# Mutational analysis of a nanobody against a DUF1318 protein

The target is a DUF1318 domain-containing protein from Enterobacterales.

Target sequence: MKAIYAGITAFFLLFSSASWALTLQDAKRQGLVGETLSGYLAPVNESAQAKEFADKINQARLEQYKKVAEQNGLRTEDVAKMAGKKLIDRAPSGEYVKGINGLWLKK

Starting nanobody (VHH), numbered sequentially: DVQLVESGGGLVQPGGSLRLSCAASESASDVSEMAWYRQGPGEQRELVAVINFLDNTKYADSVKGRFTISRDNAKNMVYLLMSNLRPEDTAVYYCNRKNRSPWGQGTQVTVSS

In silico complex, binder last:
Amino acid sequence: MKAIYAGITAFFLLFSSASWALTLQDAKRQGLVGETLSGYLAPVNESAQAKEFADKINQARLEQYKKVAEQNGLRTEDVAKMAGKKLIDRAPSGEYVKGINGLWLKK
Amino acid sequence: DVQLVESGGGLVQPGGSLRLSCAASESASDVSEMAWYRQGPGEQRELVAVINFLDNTKYADSVKGRFTISRDNAKNMVYLLMSNLRPEDTAVYYCNRKNRSPWGQGTQVTVSS
């Protein structure tokens, strides 16, 4: 029954082509989300799409911040702020960052 | 998503130095850790060095004091500076977002007289 096996393989490969899903780099370039001093993304335009995307990334970031905080005896919030400063400082031209005044700046 | 291309490998004499480069297709400045791995002939791939988003580093005992991981975020580059190379450092070297598929082609480092 080798033909059934080949058909299943092709079908699986077609479903694994989720490569057209929005990446973090694309979302930042398009101005959907931007970096903040807190170390978390915020929606630039407050759309439901932007909020959902930011929430997913922020959940993953929180897990990394907790890990680093535990390893170094720091508060998670302090690690996140350290990351936020670095992410804003190195954001490329054309991306949005949120300043201390709460306003968006396009780098 | 992120494509990583390793380069800088080659043939070098024992005691020599090489700098490996890892070019990322998009910013590697996300909060993920970046790492170098190596796989010697007939061996499993092993972790060599890690750098986190705060630039803290960690090394395998076998390379500590000889290898240095670093990054240049403006260029989306991660580096592995290898000094005082030994024949046992011979391997294909890979960079990766710490144990995430897909893996790149790697870059061959051969330490031989």

All structures and binding outcomes described here are computed, not measured.

## Trial 1

Mutating S to V at position 29, K to N at 58, K to L at 98 and N to G at 99 is predicted to impair binding. The mutations span all three of the binder's CDR loops. Neither the starting design nor the variant can be placed reliably on the target, so no contacts explain the difference. The starting sequence remains the working design.

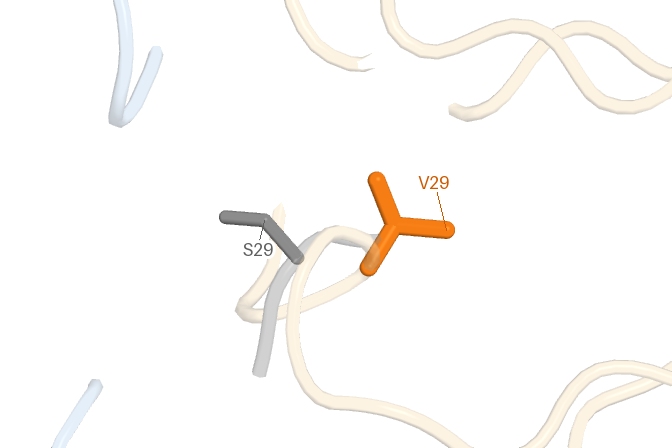
S to V at position 29, with the old binder laid onto the new pose; old side chains are gray, new ones orange and target residues blue, though none is close enough to appear here. Only one of the repeated predictions is pictured each time, with dashes for its possible hydrogen bonds; the text counts only contacts that most of the models share.

## Trial 2

Upon mutation of S to G at position 27 and S to D at 29, the complex is predicted to form more readily. A defined pose emerges, with the backbone of G27 in CDR1 hydrogen bonding to target Q25. Nearby, D29 rests against target L24 and forms a salt bridge with target R61. This charge pairing plausibly anchors the loop, although the effects of the two mutations are not separated. Both enter the working design.

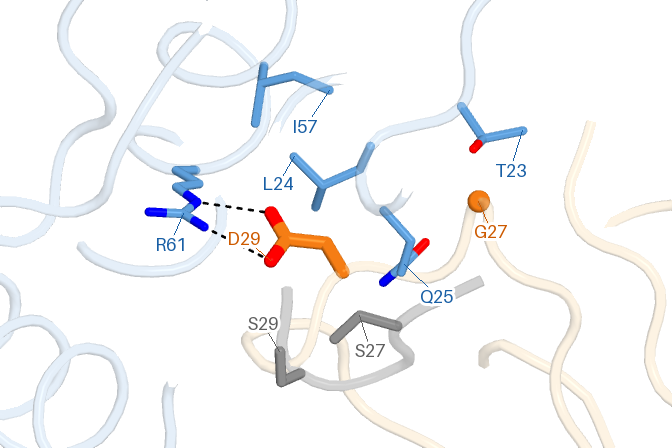
S to G at position 27 and S to D at 29 near target L24, Q25 and R61, with the old binder laid onto the new pose.

## Trial 3

Carrying E to S at position 26 and D to Y at 29, the binder is impaired in predicted binding relative to the working design. E26 and D29 originally form salt bridges with target R29 and R61, respectively. Neither replacement is charged, which may be why the variant has no dependable pose. Both acidic residues stay.

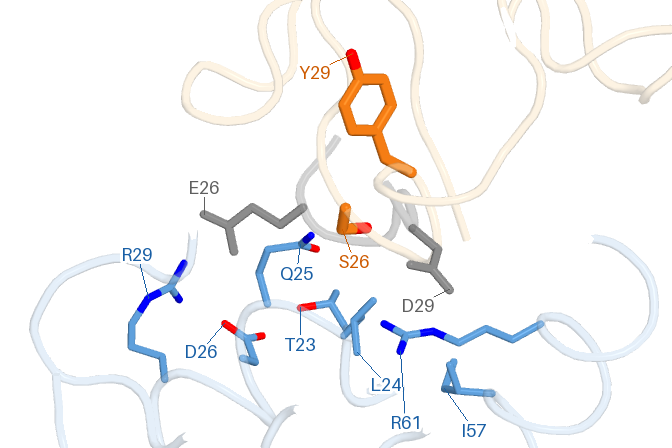
E to S at position 26 and D to Y at 29, laid onto the earlier pose near target Q25, R29 and R61.

## Trial 4

In computed binding, the variant with G to L at position 27 is impaired. G27 hydrogen bonds to target Q25 through its backbone, whereas L27 makes no lasting contact and the pose shifts. Binder A28 loses its backbone bond to Q25, and binder E26 loses its salt bridge with target R29, though it also escapes the like charge of target D26. A bulky side chain seems to unseat this stretch of CDR1, and glycine is retained.

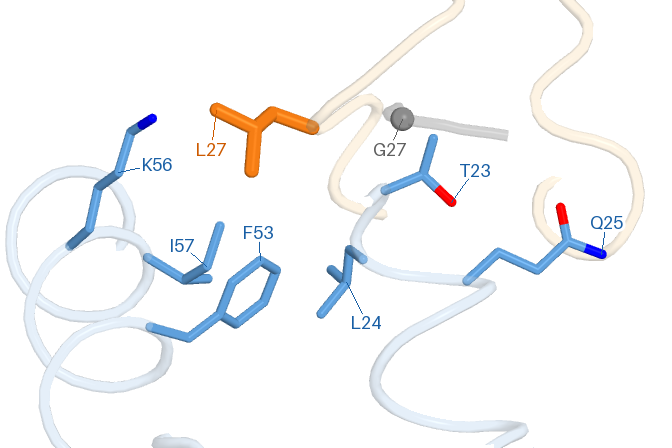
G to L at position 27, with target T23, L24, Q25 and I57.

## Trial 5

The modeled complex suggests that N to Q at position 52 leaves binding about unchanged. N52, in CDR2, only grazes target V68 and Q71, while the longer glutamine hydrogen bonds to Q71. Elsewhere, binder F53 gains contact with target Q64, and binder D55 forms a salt bridge with target K86. Binder L54 and N73, however, lose their packing against target V68 and R90, respectively. The gains and losses may cancel, and the mutation is not adopted.

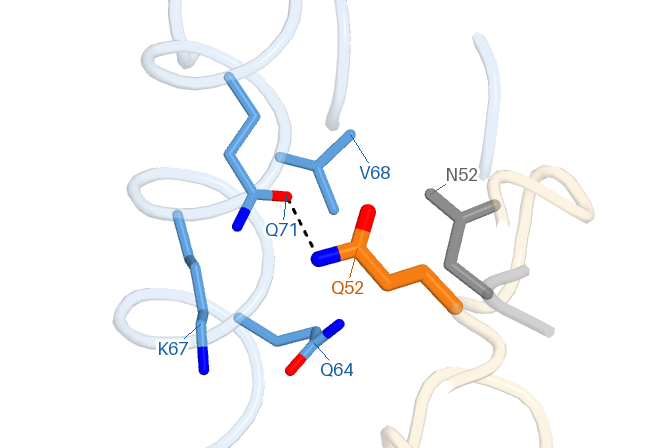
N to Q at position 52, with target Q64, K67, V68 and Q71.

## Trial 6

The variant with E to A at position 26, V to L at 31, D to E at 55 and N to G at 56 is expected to bind far worse. In the working design, E26 pairs with target R29 and V31 sits against target R61 and Y65, while D55 and N56 are peripheral. The variant cannot be placed with confidence. Lost charge at 26 or crowding at 31 could be responsible, and none of the mutations is kept.

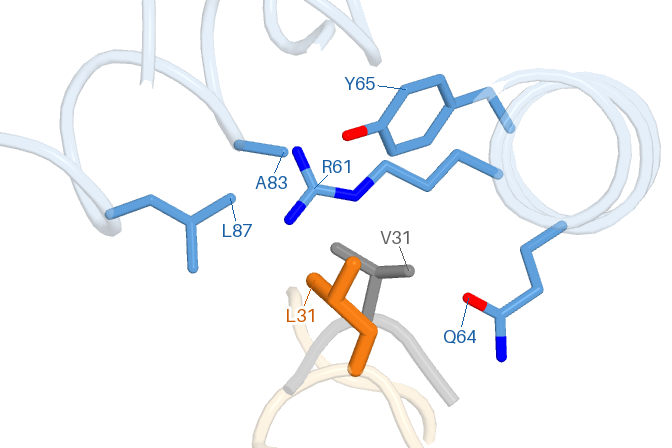
V to L at position 31, with target R61, Q64, Y65 and L87.

## Trial 7

Mutating A to P at position 28, D to I at 30, V to T at 31 and D to W at 55 is predicted to impair binding severely. Beforehand, the A28 backbone bonds to target Q25, D30 pairs with target R90, V31 lies against target R61 and Y65, and D55 skims target K86. No reliable pose remains afterward. Proline may distort the loop, and threonine adds polarity at a packing site, but neither effect is isolated. The working design stands.

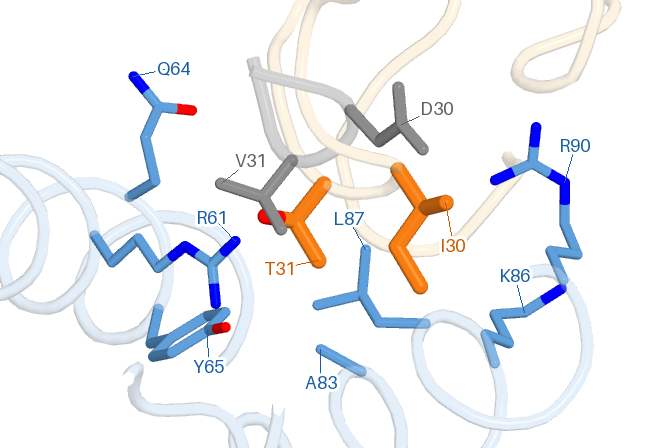
D to I at position 30 and V to T at 31, laid onto the earlier pose near target R61, Y65, L87 and R90.

## Trial 8

Upon mutation of E to Y at position 26, S to N at 32, E to Y at 33 and N to H at 56, the modeled complex forms far less readily. E26 and E33 originally form salt bridges with target R29 and K67, whereas S32 and N56 hardly reach the target. Replacing both glutamates with large neutral rings is a plausible reason that the pose becomes uncertain. The variant is set aside.

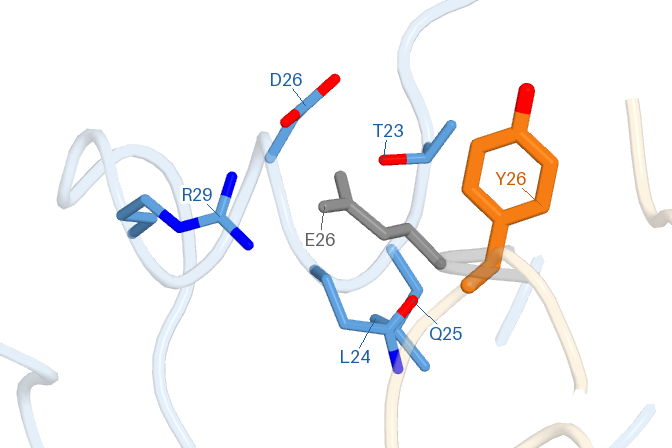
E to Y at position 26, laid onto the earlier pose near target Q25, D26 and R29.

## Trial 9

Carrying D to F at position 30, the binder is improved in predicted binding over the working design. D30 contacts target L87 and forms a salt bridge with target R90. F30 gives up that charge pairing and lies across target K86, L87 and R90. The leucine and the hydrocarbon stems of the two basic residues apparently offer a surface better suited to a ring than to a carboxylate. Binder E33 also gains contact with target Q64, while binder D29 and N73 lose some packing. F30 is carried forward.

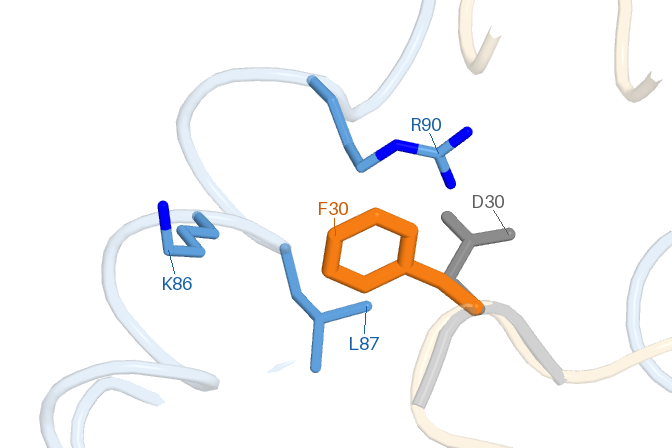
D to F at position 30, with target K86, L87 and R90.

## Trial 10

In computed binding, the variant with K to N at position 98 is improved. K98, in CDR3, has no persistent target contact, and N98 only brushes target Q64 and K67. Binder E33 loses its packing against Q64, so direct contacts do not account for the gain. Removing a positive charge near target K67 may ease repulsion. N98 joins the working design.

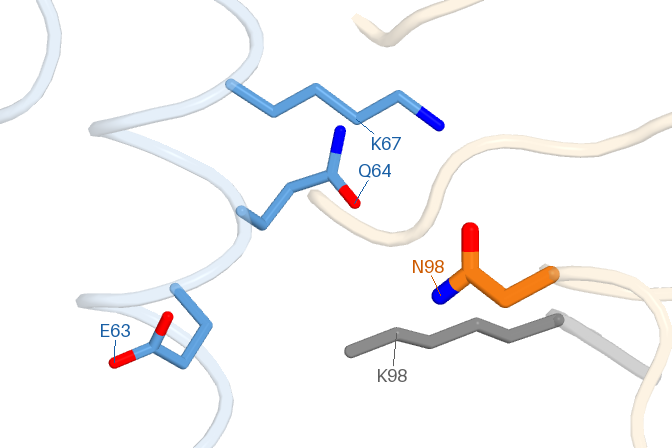
K to N at position 98, with target E63, Q64 and K67.

## Trial 11

Modeling suggests that E to D at position 26, G to W at 27, D to E at 29 and F to R at 53 together loosen binding greatly. The acidic swaps preserve charge but alter the reach toward target R29 and R61, and tryptophan adds bulk beside target T23, L24 and Q25. Arginine brings a charge to the largely nonpolar patch that F53 covers, formed by target Y65, V68, V79 and A83. Any of these could explain the lack of a settled pose, and all are discarded.

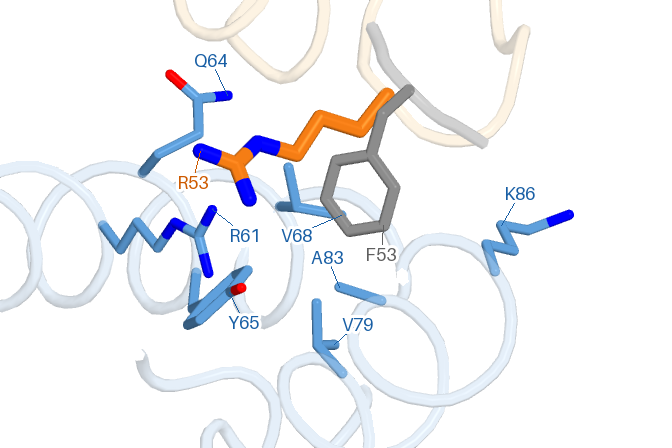
F to R at position 53, laid onto the earlier pose near target Y65, V68, V79 and A83.

## Trial 12

The variant with F to M at position 53 is expected to bind worse. Methionine meets the same target residues as phenylalanine (Y65, V68, V79 and A83), and binder V31 gains contact with target Q64, so the contacts alone do not explain the decline. With the neighboring residues as they are, a flexible chain may fill this patch less well than a rigid ring. The working design keeps F53.

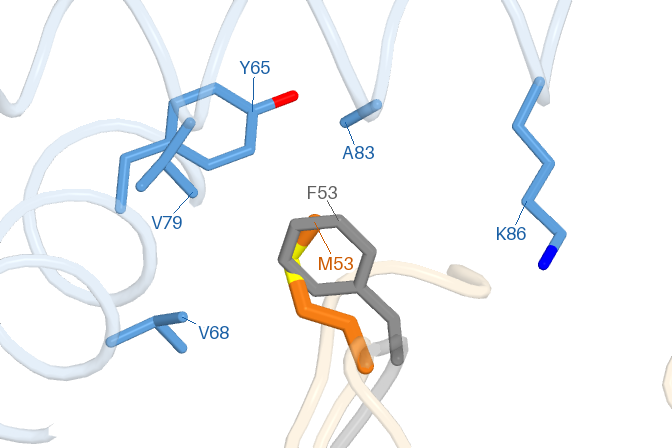
F to M at position 53, with target Y65, V68, V79 and A83.

## Trial 13

Mutating L to F at position 54 is predicted to impair binding. L54 contacts target V68 and M82, and the larger ring extends to target V79, A83 and K86 as well. However, binder N52 loses its packing against V68, and binder N56 loses a hydrogen bond to target N72. A second ring beside F53 may gain surface at the expense of the rest of CDR2. The working design is unchanged.

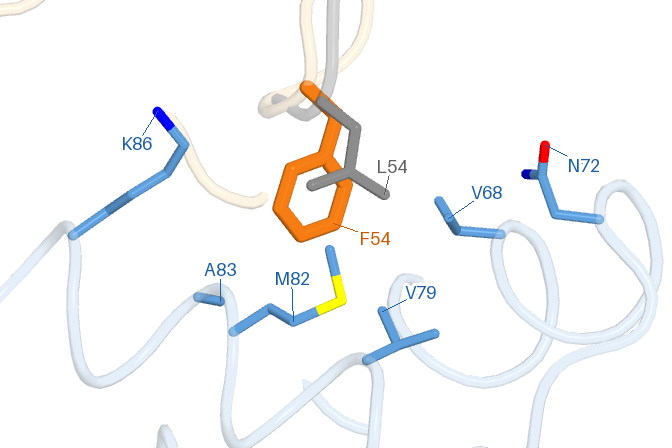
L to F at position 54, with target V68, V79, M82, A83 and K86.

## Trial 14

Upon mutation of G to S at position 27, D to F at 29, N to I at 56 and N to K at 98, the complex is predicted to form far less readily. F29 cannot reproduce the salt bridge to target R61, and the I56 side chain cannot hydrogen bond to target N72. The other two mutations restore starting residues, including the lysine whose replacement helps in trial 10. The variant has no well-defined pose and is dropped.

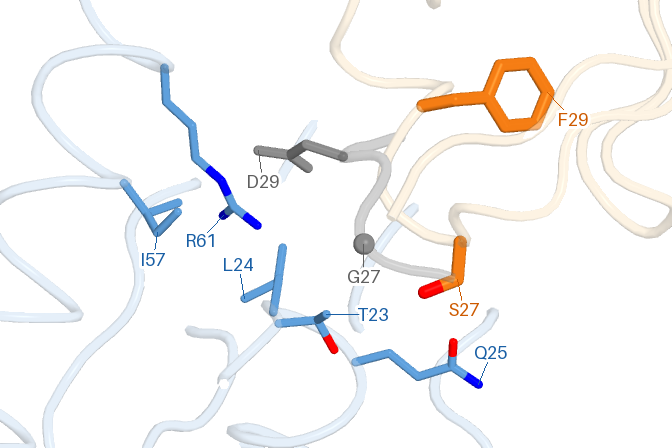
G to S at position 27 and D to F at 29, with target L24, Q25 and R61.

## Trial 15

Carrying only D to F at position 29, the binder is severely impaired in predicted binding. D29 touches target L24 and pairs with target R61, and this single mutation is enough to leave the pose unresolved. The same substitution helps at position 30, so the two neighbors appear to have different roles, with a small acidic residue needed at 29. D29 is retained.

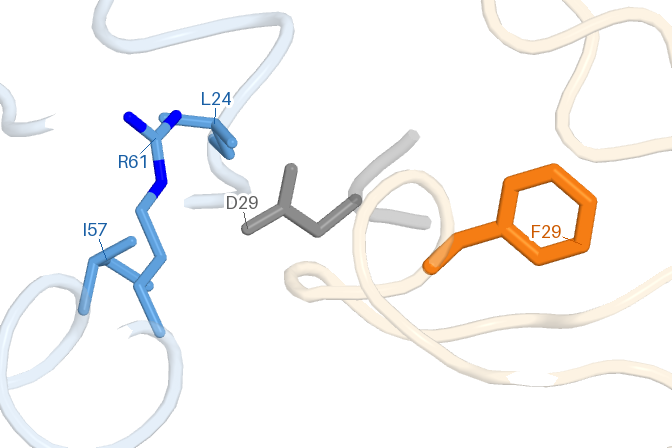
D to F at position 29, with target L24, I57 and R61.

## Trial 16

In computed binding, the variant with N to M at position 56 is essentially unchanged. A hydrogen bond to target N72 gives way to packing against the same residue. Binder V31 and L54 gain contact with target Q64 and K86, respectively, while binder F53 and L54 both lose their hold on target V68. The exchange appears roughly even, and the working design keeps N56.

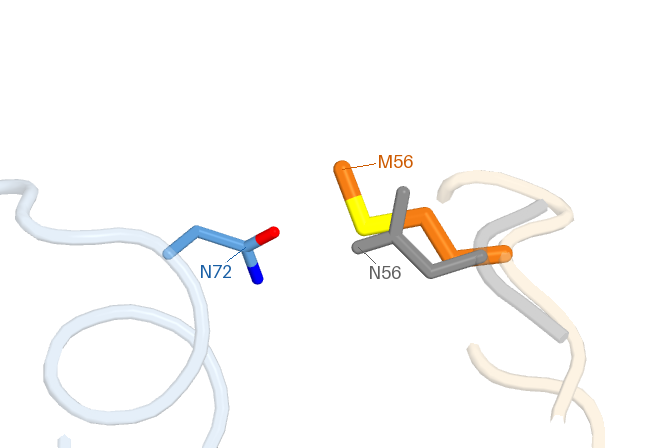
N to M at position 56, with target N72.

## Trial 17

The variant with D to Y at position 29 and F to Y at 53 is expected to bind far worse. It loses the charge that pairs with target R61, adds a hydroxyl at the patch around target V68, V79 and A83, and has no reliable pose. Given trial 15, a ring at 29 could suffice to explain this, so the effect of Y53 is unknown. Neither mutation is kept.

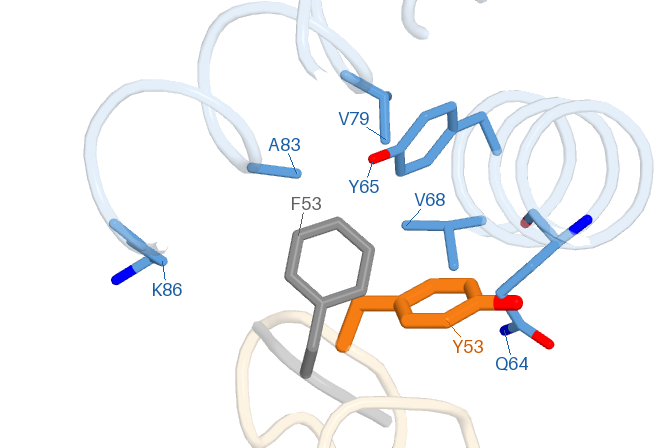
F to Y at position 53, laid onto the earlier pose near target Y65, V68, V79 and A83.

## Trial 18

The modeled complex suggests that A to N at position 28, F to M at 53, L to F at 54 and N to M at 56 together tighten binding. F54 keeps the leucine's contacts with target V68 and M82 and also covers target V79 and A83, previously met by F53. M53 now lies against target A83 and K86, and M56 packs against target N72 in place of the hydrogen bond. A28 lightly touches target L24 and Q25, whereas N28 has no consistent contact.

Individually, M53 and F54 are unfavorable and M56 is neutral, so their effects seem to depend on context. A flexible residue at 53 may make room for a ring at 54, although a contribution from N28 cannot be excluded. All four mutations are adopted.

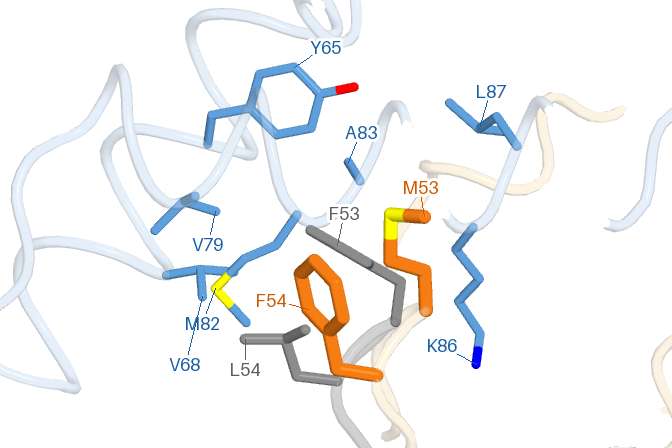
F to M at position 53 and L to F at 54, with target V68, V79, M82, A83 and K86.

## Final design and target preferences

The design from trial 18 is the best overall, with a confidently modeled interface and far better predicted binding than the start. Its mutated residues are G27, N28, D29, F30, M53, F54, M56 and N98.

Final sequence: DVQLVESGGGLVQPGGSLRLSCAASEGNDFVSEMAWYRQGPGEQRELVAVINMFDMTKYADSVKGRFTISRDNAKNMVYLLMSNLRPEDTAVYYCNRNNRSPWGQGTQVTVSS

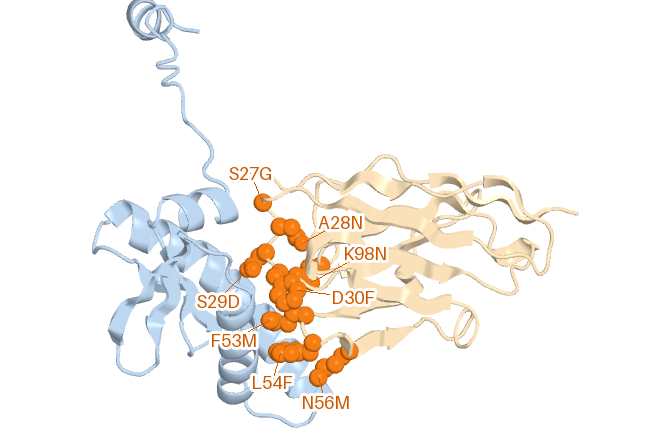
The final complex, with the target pale blue, the binder pale orange and side chains that differ from the start as orange spheres.

The predictions favor an interface carried by CDR1 and CDR2, with a backbone hydrogen bond between framework N73 and target R90. In CDR1, they favor acidic residues at 26, 29 and 33, facing target R29, R61 and K67, with the most direct evidence for D29. Glycine suits position 27, an aromatic ring at 30 covers target K86, L87 and R90, and valine at 31 fits beside target R61 and Y65. In CDR2, they favor nonpolar side chains at 53 and 54, chosen together, over target V68, V79, M82 and A83. Position 56 accepts asparagine or methionine, and asparagine is preferred to lysine at 98.

The predictions disfavor a ring at 29 and bulk at 27. Removing the acids at 26 or 33 and placing a charge at 53 also appear unfavorable, although these changes occur only alongside other mutations.